# Fitting a minibinder to the strand edge of a cyanobacterial protein

The edge of a β-strand poses an awkward chemical problem. Its backbone can hydrogen-bond to almost any well-aligned strand, so recognition also depends on fitting the side chains around it. In this target, listed as a four helix bundle protein from Cyanophyceae, those surroundings mixed aliphatic groups, serine-bearing loops, aromatic rings and several arginines.

Target sequence: MEDTFYRLACRIRSSGGIARSADYHDLQTVQSQAMALNAERGETCEYFVESVKLSALLPWEVMNLAERNLITLDQLERYSNKSDDYRYVSNIKELIQKGRSKVRSA

The 88-residue starting minibinder: RRFRLRFGKWRAFREGNEHKAVLLRRIPGGYVFIEIYEVEKIGERRYRAVRGLQAYSLAEENAEELLANLLGDVEEDELVDVEVEELQ

Here is the predicted structure of the unmutated complex.
């Protein structure tokens, strides 16, 4: 039972800095996006696929997933139980409560 | 320095026949969140968000360069401060 998410990322060639997309999709979709972006805009950034486990996501990333219906209630509960970053924990718990009162359609 | 990093302010621009808007937000830890939306013009400096197109987070020191990459051929003087209504 793996909680793996796929997202687009890019390495900024001049600095080596990494930017990470807040949008998550299936692996094939993200691979296609990376190929297209490298062909179109690859001179200044190198685009690639990053797989990320739920436990490694930052709280705002989880909030973005929840707001976009890309994460399950079970995944939210497991994340909330492991997170010590309380500034986002109350918002995540509020989203869990809304999900329990109505299962997210999709 | 090609683009000013303006936080909390929507700026609109055009790519072809499409209207788009970008918003930058600071988030904890020295990070920046960059969002680009497709928008629909509803007034002189007012737009309605249609759909999210791209969203990235990165260290603030790299935000200007990513923004330039995301905007392609759009120049700084083509960005206009606007109001964007949320999806309803």
């Amino acid at each position: 039972m793996e909680d793996t998410f796929y997202r687009l990322a890019c390495r900024i060639r001049s600095s080596g800095g990494i930017a990470r997309s807040a949008d998550y999709h299936d692996l094939q979709t993200v691979q296609s996006q990376a190929m297209a972006l490298n062909a179109e805009r690859g001179e200044t950034c190198e685009y690639f696929v990053e797989s990320v486990k739920l436990s490694a996501l930052l709280p705002w990333e989880v909030m973005n997933l929840a707001e976009r219906n890309l994460i399950t209630l079970d995944q939210l509960e497991r994340y909330s139980n492991k997170s010590d970053d309380y500034r986002y924990v109350s918002n995540i718990k509020e989203l869990i409560q809304k999900g329990r009162s109505k299962v997210r359609s999709a | 320095r090609r683009f000013r990093l303006r936080f909390g302010k929507w700026r609109a621009f055009r790519e072809g026949n499409e209207h788009k808007a970008v918003l930058l937000r600071r988030i904890p830890g020295g990070y920046v969140f960059i969002e680009i939306y497709e928008v629909e013009k509803i007034g002189e400096r007012r737009y309605r968000a249609v759909r999210g197109l791209q969203a990235y987070s990165l260290a603030e020191e790299n935000a200007e360069e990513l923004l330039a990459n995301l905007l392609g051929d759009v120049e700084e003087d083509e960005l206009v401060d606007v109001e964007v209504e949320e999806l309803q």

Every structure and every effect described here came from computer prediction, and none was measured.

In the starting model, binder strand 4 paired with the target backbone at R20 and A22. Binder helix 1 ran from target I12, S14 and S15 across to R41, T44 and Y47, while binder strand 2 reached target W60 and Y88. Each step edited the baseline, meaning the best design up to that point, and was judged against it.

## The paired strand and its surroundings

Step 1 combined E35D with E65R, and the prediction was that together they weakened binding. Binder E35, on strand 3, had only grazed target R68, whereas E65, on helix 1, had rested against target I12 and hydrogen-bonded to S14. The variant could not be placed reliably, so its contacts were unknown. Reversing the charge at 65 was the more drastic change, but its effect could not be separated from that of shortening residue 35. Neither edit was kept.

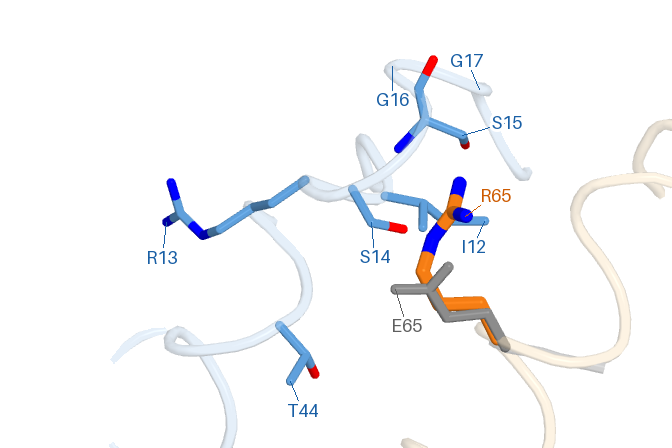
E65R laid onto the earlier pose, with the old side chain in gray, the new one in orange and target residues, including I12, S14 and S15, in blue. Dashes in these pictures mark polar contacts in a single prediction; the discussion ignores those that don't recur across predictions.

In step 2, the modelled interaction of the L53Y variant kept about the strength of the baseline. On strand 4, the leucine had made marginal contact with target D23. The tyrosine instead lay against target R68 and hydrogen-bonded to it, but binder Y56 lost its packing against target R20. The gain and loss may have cancelled, and the leucine stayed.

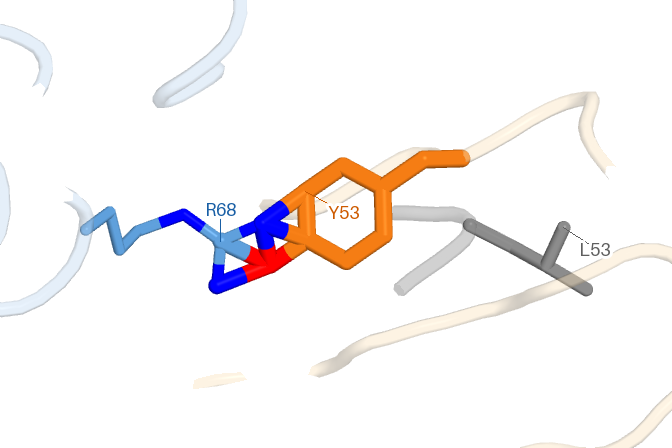
L53Y beside target R68.

Step 3 introduced L53K and E65R, and what came out was a decline in predicted binding. No dependable pose showed what became of the light touch on target D23 or the contacts with I12 and S14. Both edits added positive charge facing an arginine-rich site. E65R had now appeared in two weaker variants, which made it a suspect, although it was never tested alone. The baseline stood.

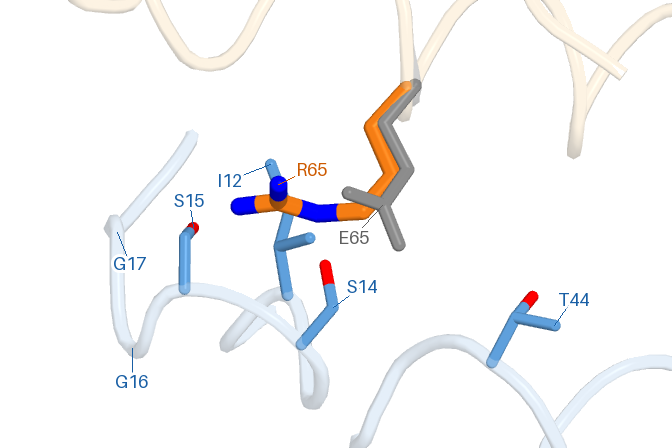
E65R from the L53K and E65R variant, overlaid on the earlier pose near target I12, S14 and S15.

With E35K and Y56A, in step 4, the binder was expected to associate less readily than the baseline. Binder Y56 had extended from strand 4 across target L8, A19, R20 and S21, a surface that a methyl group could hardly cover. The lysine also put a positive charge where E35 had brushed target R68. Either could have hurt, and the model offered no trustworthy complex to distinguish them. Both were dropped.

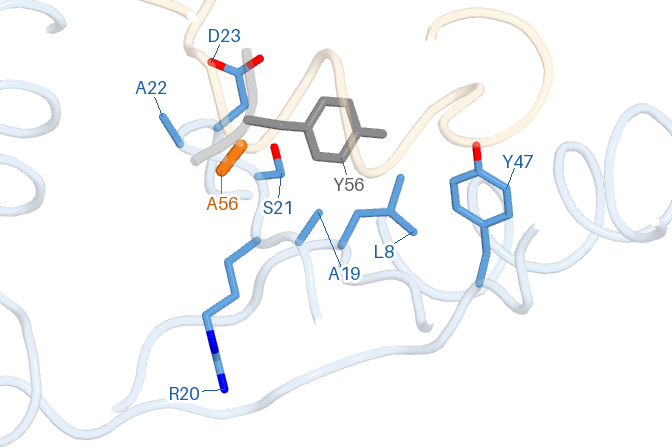
Y56A overlaid on the earlier pose, with target L8, A19, R20 and S21.

Step 5 made the single edit Y56W, which was predicted to strengthen binding. The tryptophan kept the tyrosine's contacts with target L8, A19, R20 and S21 and also reached A9, C10 and Y47. I read this as a broad, largely nonpolar patch that the fused rings of an indole covered better than a phenol did. The Y56W variant became the baseline.

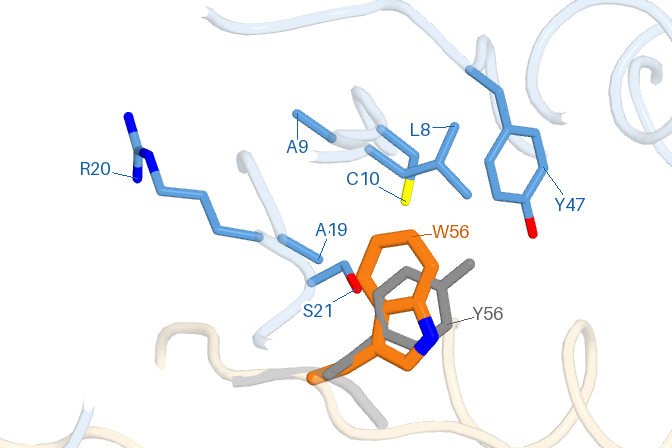
Y56W among target L8, A9, C10, A19, R20, S21 and Y47.

The A55L variant of step 6 roughly matched that baseline in computed binding strength. Residue 55 kept its main-chain pairing with target A22 and now packed against A22 and W60, but its backbone hydrogen bonds to target S21 and D23 disappeared. Binder I27 and S57 also came off target W60, and binder F33 came off A22. The leucine seemed to take over surface its neighbours had already covered, and it was not retained.

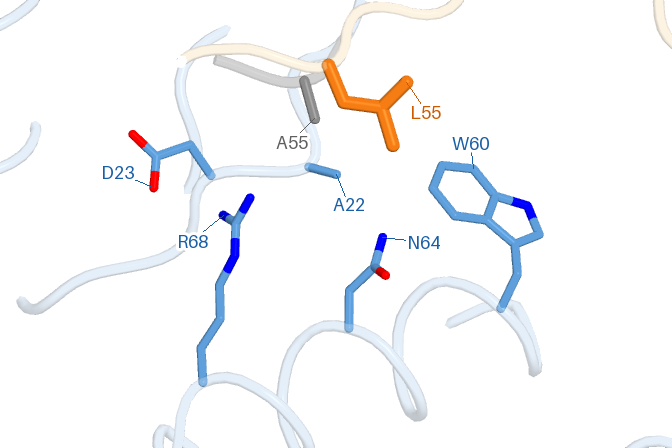
A55L near target A22, D23 and W60.

Introducing W56Q in step 7 brought a steep decline in predicted binding. The indole had spanned the target patch from L8 to Y47, and with glutamine in its place the binder found no convincing position. A smaller, flexible amide was presumably a poor substitute for a flat hydrophobic face. As a single edit, this tied the loss directly to position 56, where tryptophan stayed.

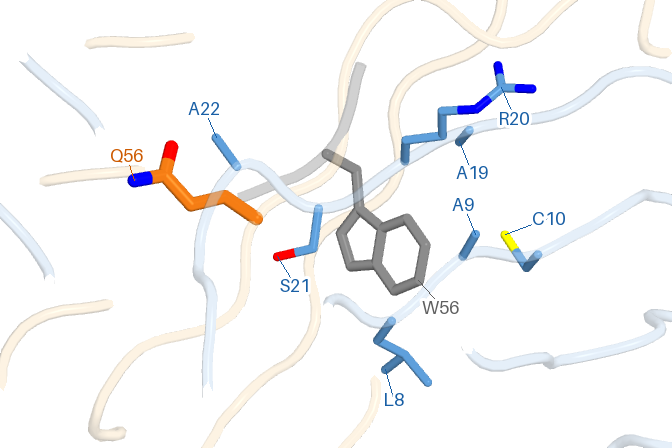
W56Q with target L8, C10, A19 and S21.

## Helix 1 and the adjoining end of strand 4

In step 8, the N69Y variant was expected to associate about as readily as the baseline. Binder N69 had hydrogen-bonded to target R41, T44 and Y47 and leaned on C45. The tyrosine packed against all of these but kept a hydrogen bond only to Y47. Elsewhere, binder A55 lost its bonds to target S21 and D23, and binder N62 left target I12. Added packing apparently just offset the losses, and the edit was set aside.

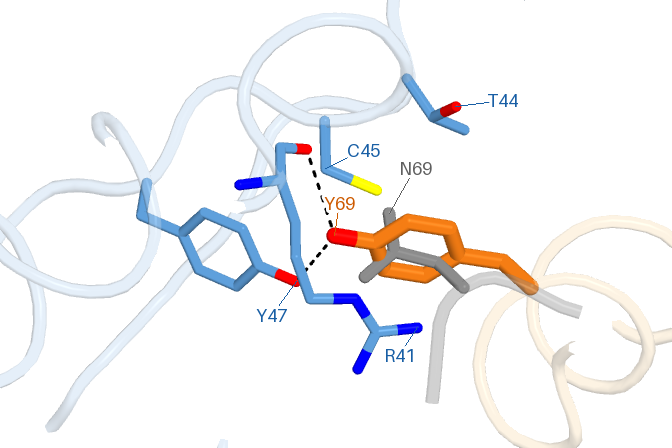
N69Y among target R41, T44, C45 and Y47.

L58F, in step 9, was predicted to weaken binding. The leucine on strand 4 had sat against target A19, and the phenylalanine variant gave no reliable pose. Since both side chains are hydrophobic, my guess was that shape mattered, with the rigid ring too bulky for the space. The leucine was kept.

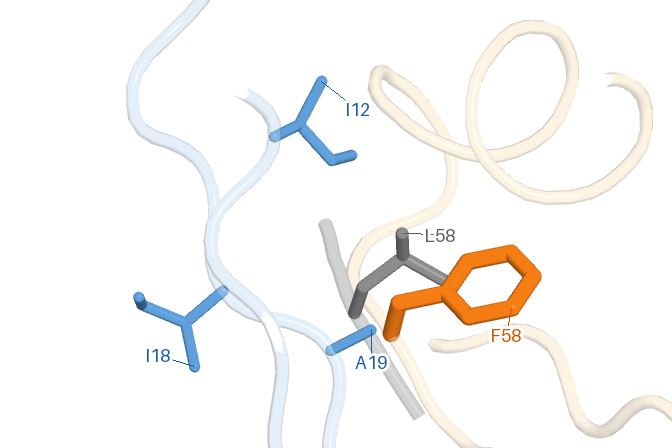
L58F near target I12, I18 and A19.

Step 10 tried L58K, and the modelled interaction again lost strength against the baseline. The new contacts could not be read with confidence, but a charged amine would gain little from the methyl group of target A19 and would be costly to bury. Alongside the phenylalanine result, this suggested a need for both nonpolar character and a particular shape. The baseline was unchanged.

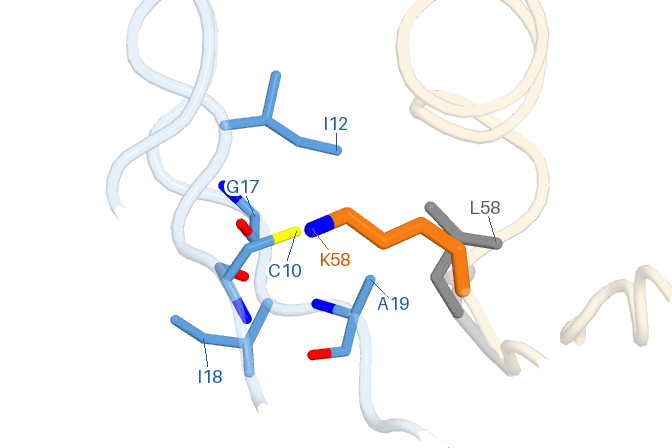
L58K overlaid on the earlier pose, beside target C10, I12 and A19.

With L70K, step 11 produced a large drop in predicted binding. Binder L70 had hydrogen-bonded to target R41 through its backbone, which lysine could also do, so that contact did not explain the result. The variant had no well-defined placement. Repulsion from target R41 or disturbed packing of helix 1 were possibilities only, and the edit was discarded.

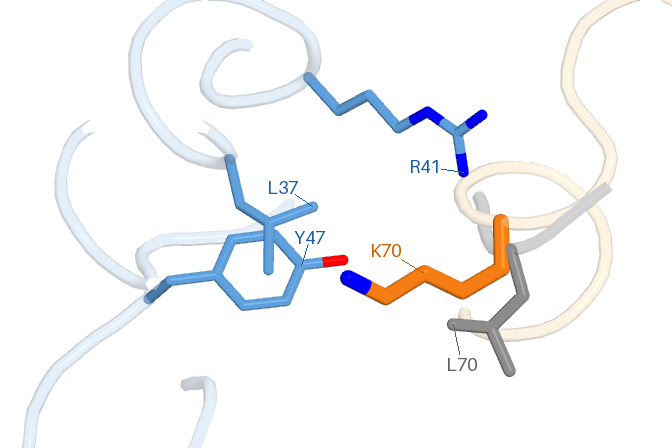
L70K overlaid on the earlier pose, with target L37, R41 and Y47.

Step 12 paired N62Y with N69H, giving a variant expected to associate far more readily than the baseline. Binder N62 had touched target I12 and hydrogen-bonded to S15, whereas Y62 lay against S15 and G17, where the lack of a glycine side chain could let a ring approach closely. Binder H69 kept a backbone hydrogen bond to target R41, the bonds to T44 and Y47 and the contact with C45. It gave up the bond to the R41 backbone and added packing against Y47.

Binder E65 also gained a hydrogen bond to target S15, while A55 lost those to target S21 and D23. Histidine plausibly combined the polar bonding of asparagine with some of the ring packing seen for tyrosine at 69, but the gain could only be assigned to the pair. Both edits entered the baseline.

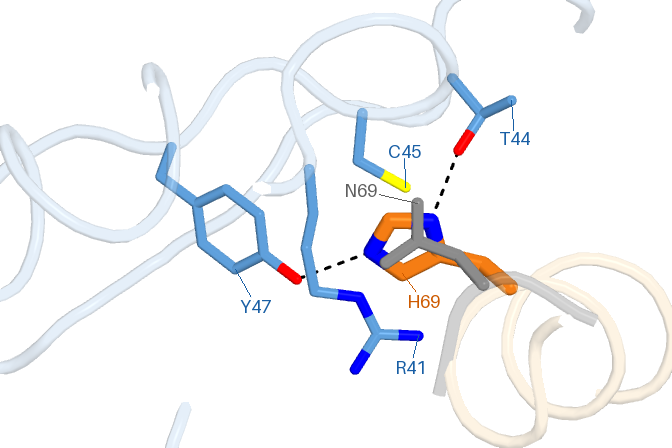
N69H among target R41, T44, C45 and Y47.

In step 13, Y31V and Y62M together were predicted to weaken binding greatly. Binder M62 still touched target S15 and G17 and even added I12. On strand 3, Y31 had skimmed target L58, and the valine only skimmed target W60. These contacts hardly accounted for so large a loss, though removing either aromatic ring might have loosened the fit or the binder's own fold. Both tyrosines stayed.

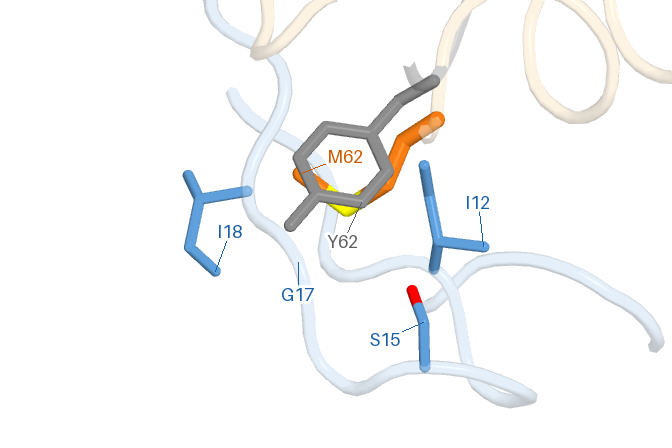
Y62M beside target I12, S15, G17 and I18.

The variant of step 14, carrying P28G and Y62I, lost computed binding strength against the baseline. Binder I62 met target I12 and G17 but no longer S15. On strand 2, glycine gave up the proline's faint contact with target Y88 and probably made the backbone more flexible. The result again fitted a preference for a ring at 62, though the second edit prevented a firm conclusion. Neither was carried forward.

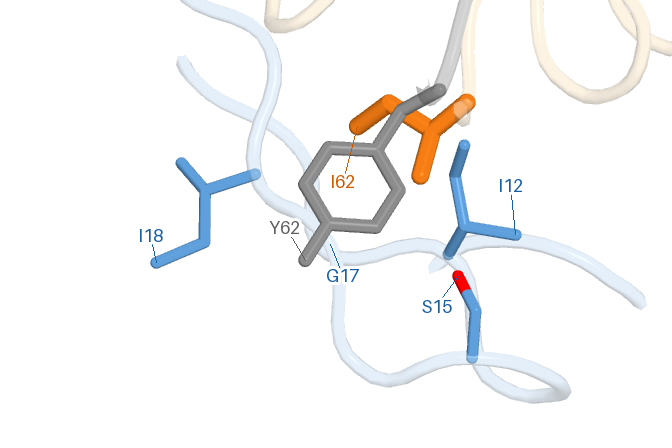
Y62I beside target I12, S15, G17 and I18.

## The binder's sheet, from target D23 and W60 to the strand edge

Step 15 introduced I27L and G52R, and the result was an improvement in predicted binding. Binder G52 had made no consistent contact, but the arginine reached from strand 4 to form a salt bridge with target D23, despite lying near the positive target R68. Binder L27 packed against target W60 as the isoleucine had, and P28 now joined it there. The salt bridge and the adjusted packing were both credible contributors, and the double variant became the baseline.

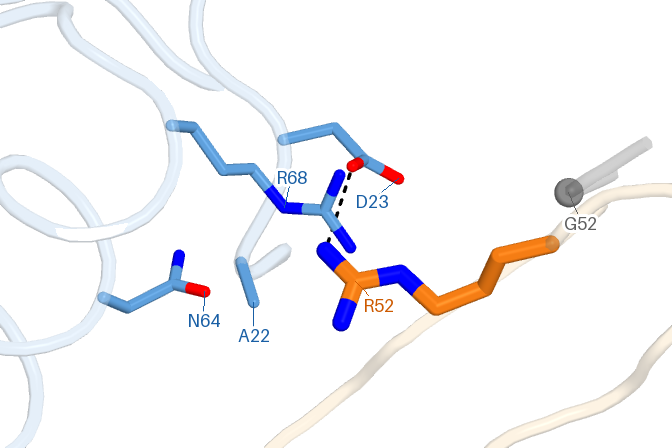
G52R with target A22, D23, N64 and R68.

With L27P and F33L, in step 16, the binder was expected to associate less readily than this baseline. Binder P27 still touched target W60, while residue 33 switched from target A22 to W60. Binder S57 gained contact with that ring and a hydrogen bond to the target R20 backbone. However, binder P28 and Y31 lost W60, and L66 lost target A19. Proline, which lacks a backbone NH, may have distorted strand 2, or the smaller residue 33 may have let the sheet shift. Both edits were dropped.

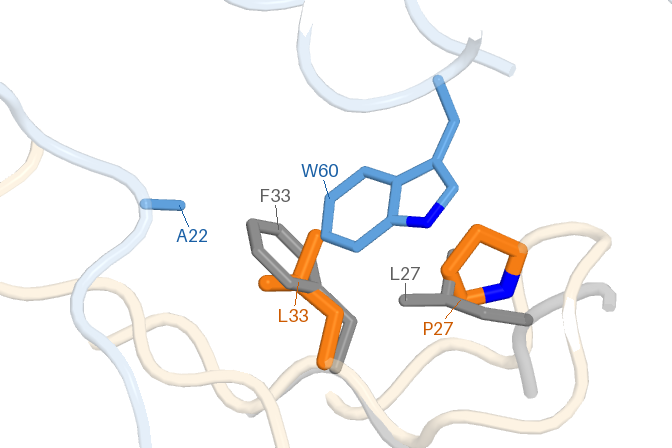
F33L and L27P with target A22 and W60.

Step 17 combined W56H with E65Y, and the prediction was much weaker binding. Where the tryptophan had covered its whole patch, binder H56 merely brushed target R20 and S21. Binder Y65 packed against target I12 and S15 but lacked the glutamate's hydrogen bonds to S14 and S15. The earlier single edits at 56 made the smaller ring a likely cause, though the lost polar bonds could have contributed. The baseline held.

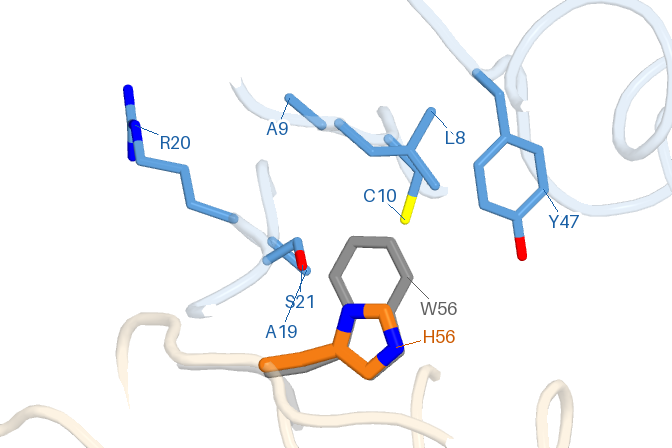
W56H with target L8, C10, A19, R20, S21 and Y47.

In step 18, the modelled interaction of the Y31R and L58I variant fell below the strength of the baseline. Binder Y31 had by then been resting on target W60, and the arginine instead sat near the like charge of target R20. Binder I58 kept target A19 and added I18, while P28 lost target W60 and Y88. Trading aromatic packing for repulsion was a reasonable explanation, but the differently branched isoleucine could not be cleared. Neither edit was kept.

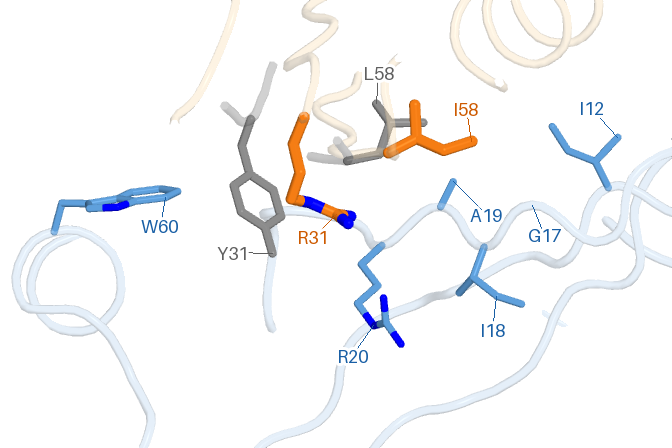
L58I and Y31R with target I18, A19, R20 and W60.

Introducing S57E in step 19 gave a decline in predicted binding. The main-chain hydrogen bond from residue 57 to target R20 survived, but binder L27 lost target W60, and P28 lost both W60 and Y88. I inferred that the longer, charged side chain disturbed the seating of strand 2, and it formed no salt bridge with target R20 in return. The serine stayed.

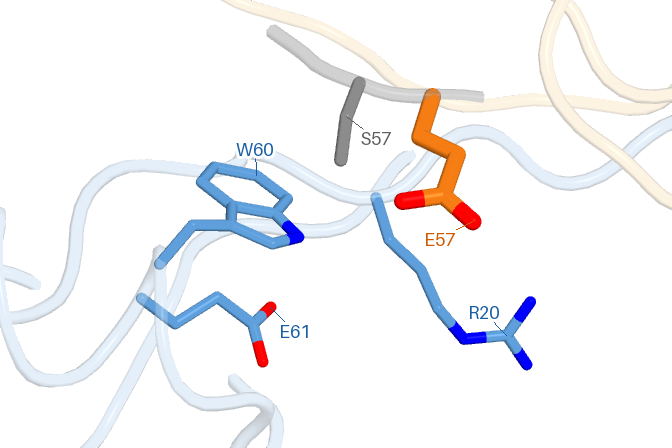
S57E near target R20, W60 and E61.

## The interface as a whole

The best design of the series was the baseline set in step 15. It carried I27L, G52R, Y56W, N62Y and N69H, ranked far above the start in predicted binding, and had a confidently modelled interface.

Its sequence: RRFRLRFGKWRAFREGNEHKAVLLRRLPGGYVFIEIYEVEKIGERRYRAVRRLQAWSLAEEYAEELLAHLLGDVEEDELVDVEVEELQ

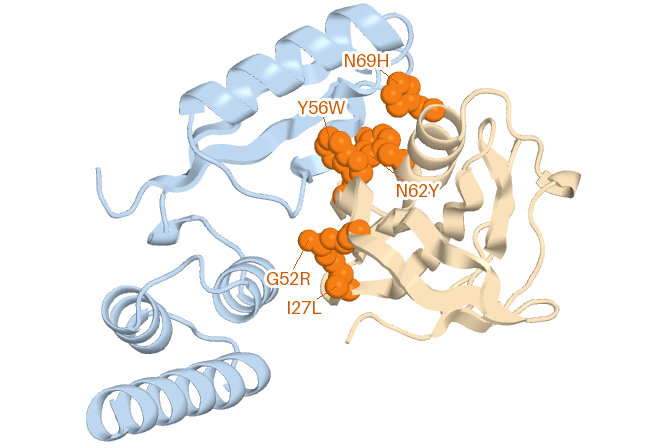
The whole final complex, with the target in pale blue, the binder in pale orange and the side chains that differ from the start as orange spheres.

The predictions favored a binder that paired its backbone at 55 and 57 with target A22 and R20 and placed a large aromatic between those positions. Tryptophan at 56 was the best-supported choice, covering the target patch around L8, C10, A19 and Y47. Beside it, single edits favored a small serine over glutamate at 57, and leucine over phenylalanine or lysine at 58.

On helix 1, the favored set was tyrosine at 62 against target S15 and G17, glutamate at 65 bonding to the target's serines, and histidine at 69 offering both hydrogen bonds and a ring to target T44 and Y47. On the sheet, it was L27, P28 and Y31 around target W60, F33 on target A22, and arginine at 52 opposite target D23. Most of these preferences rested on paired edits and were less certain individually.

The predictions argued against shrinking residue 56, placing lysine at 58 or 70, or loosening the cluster around target W60, and more tentatively against arginine at 31 or 65. Extra bulk from L53Y, A55L or N69Y brought no predicted benefit, and in each case the new contacts came with the loss of existing ones.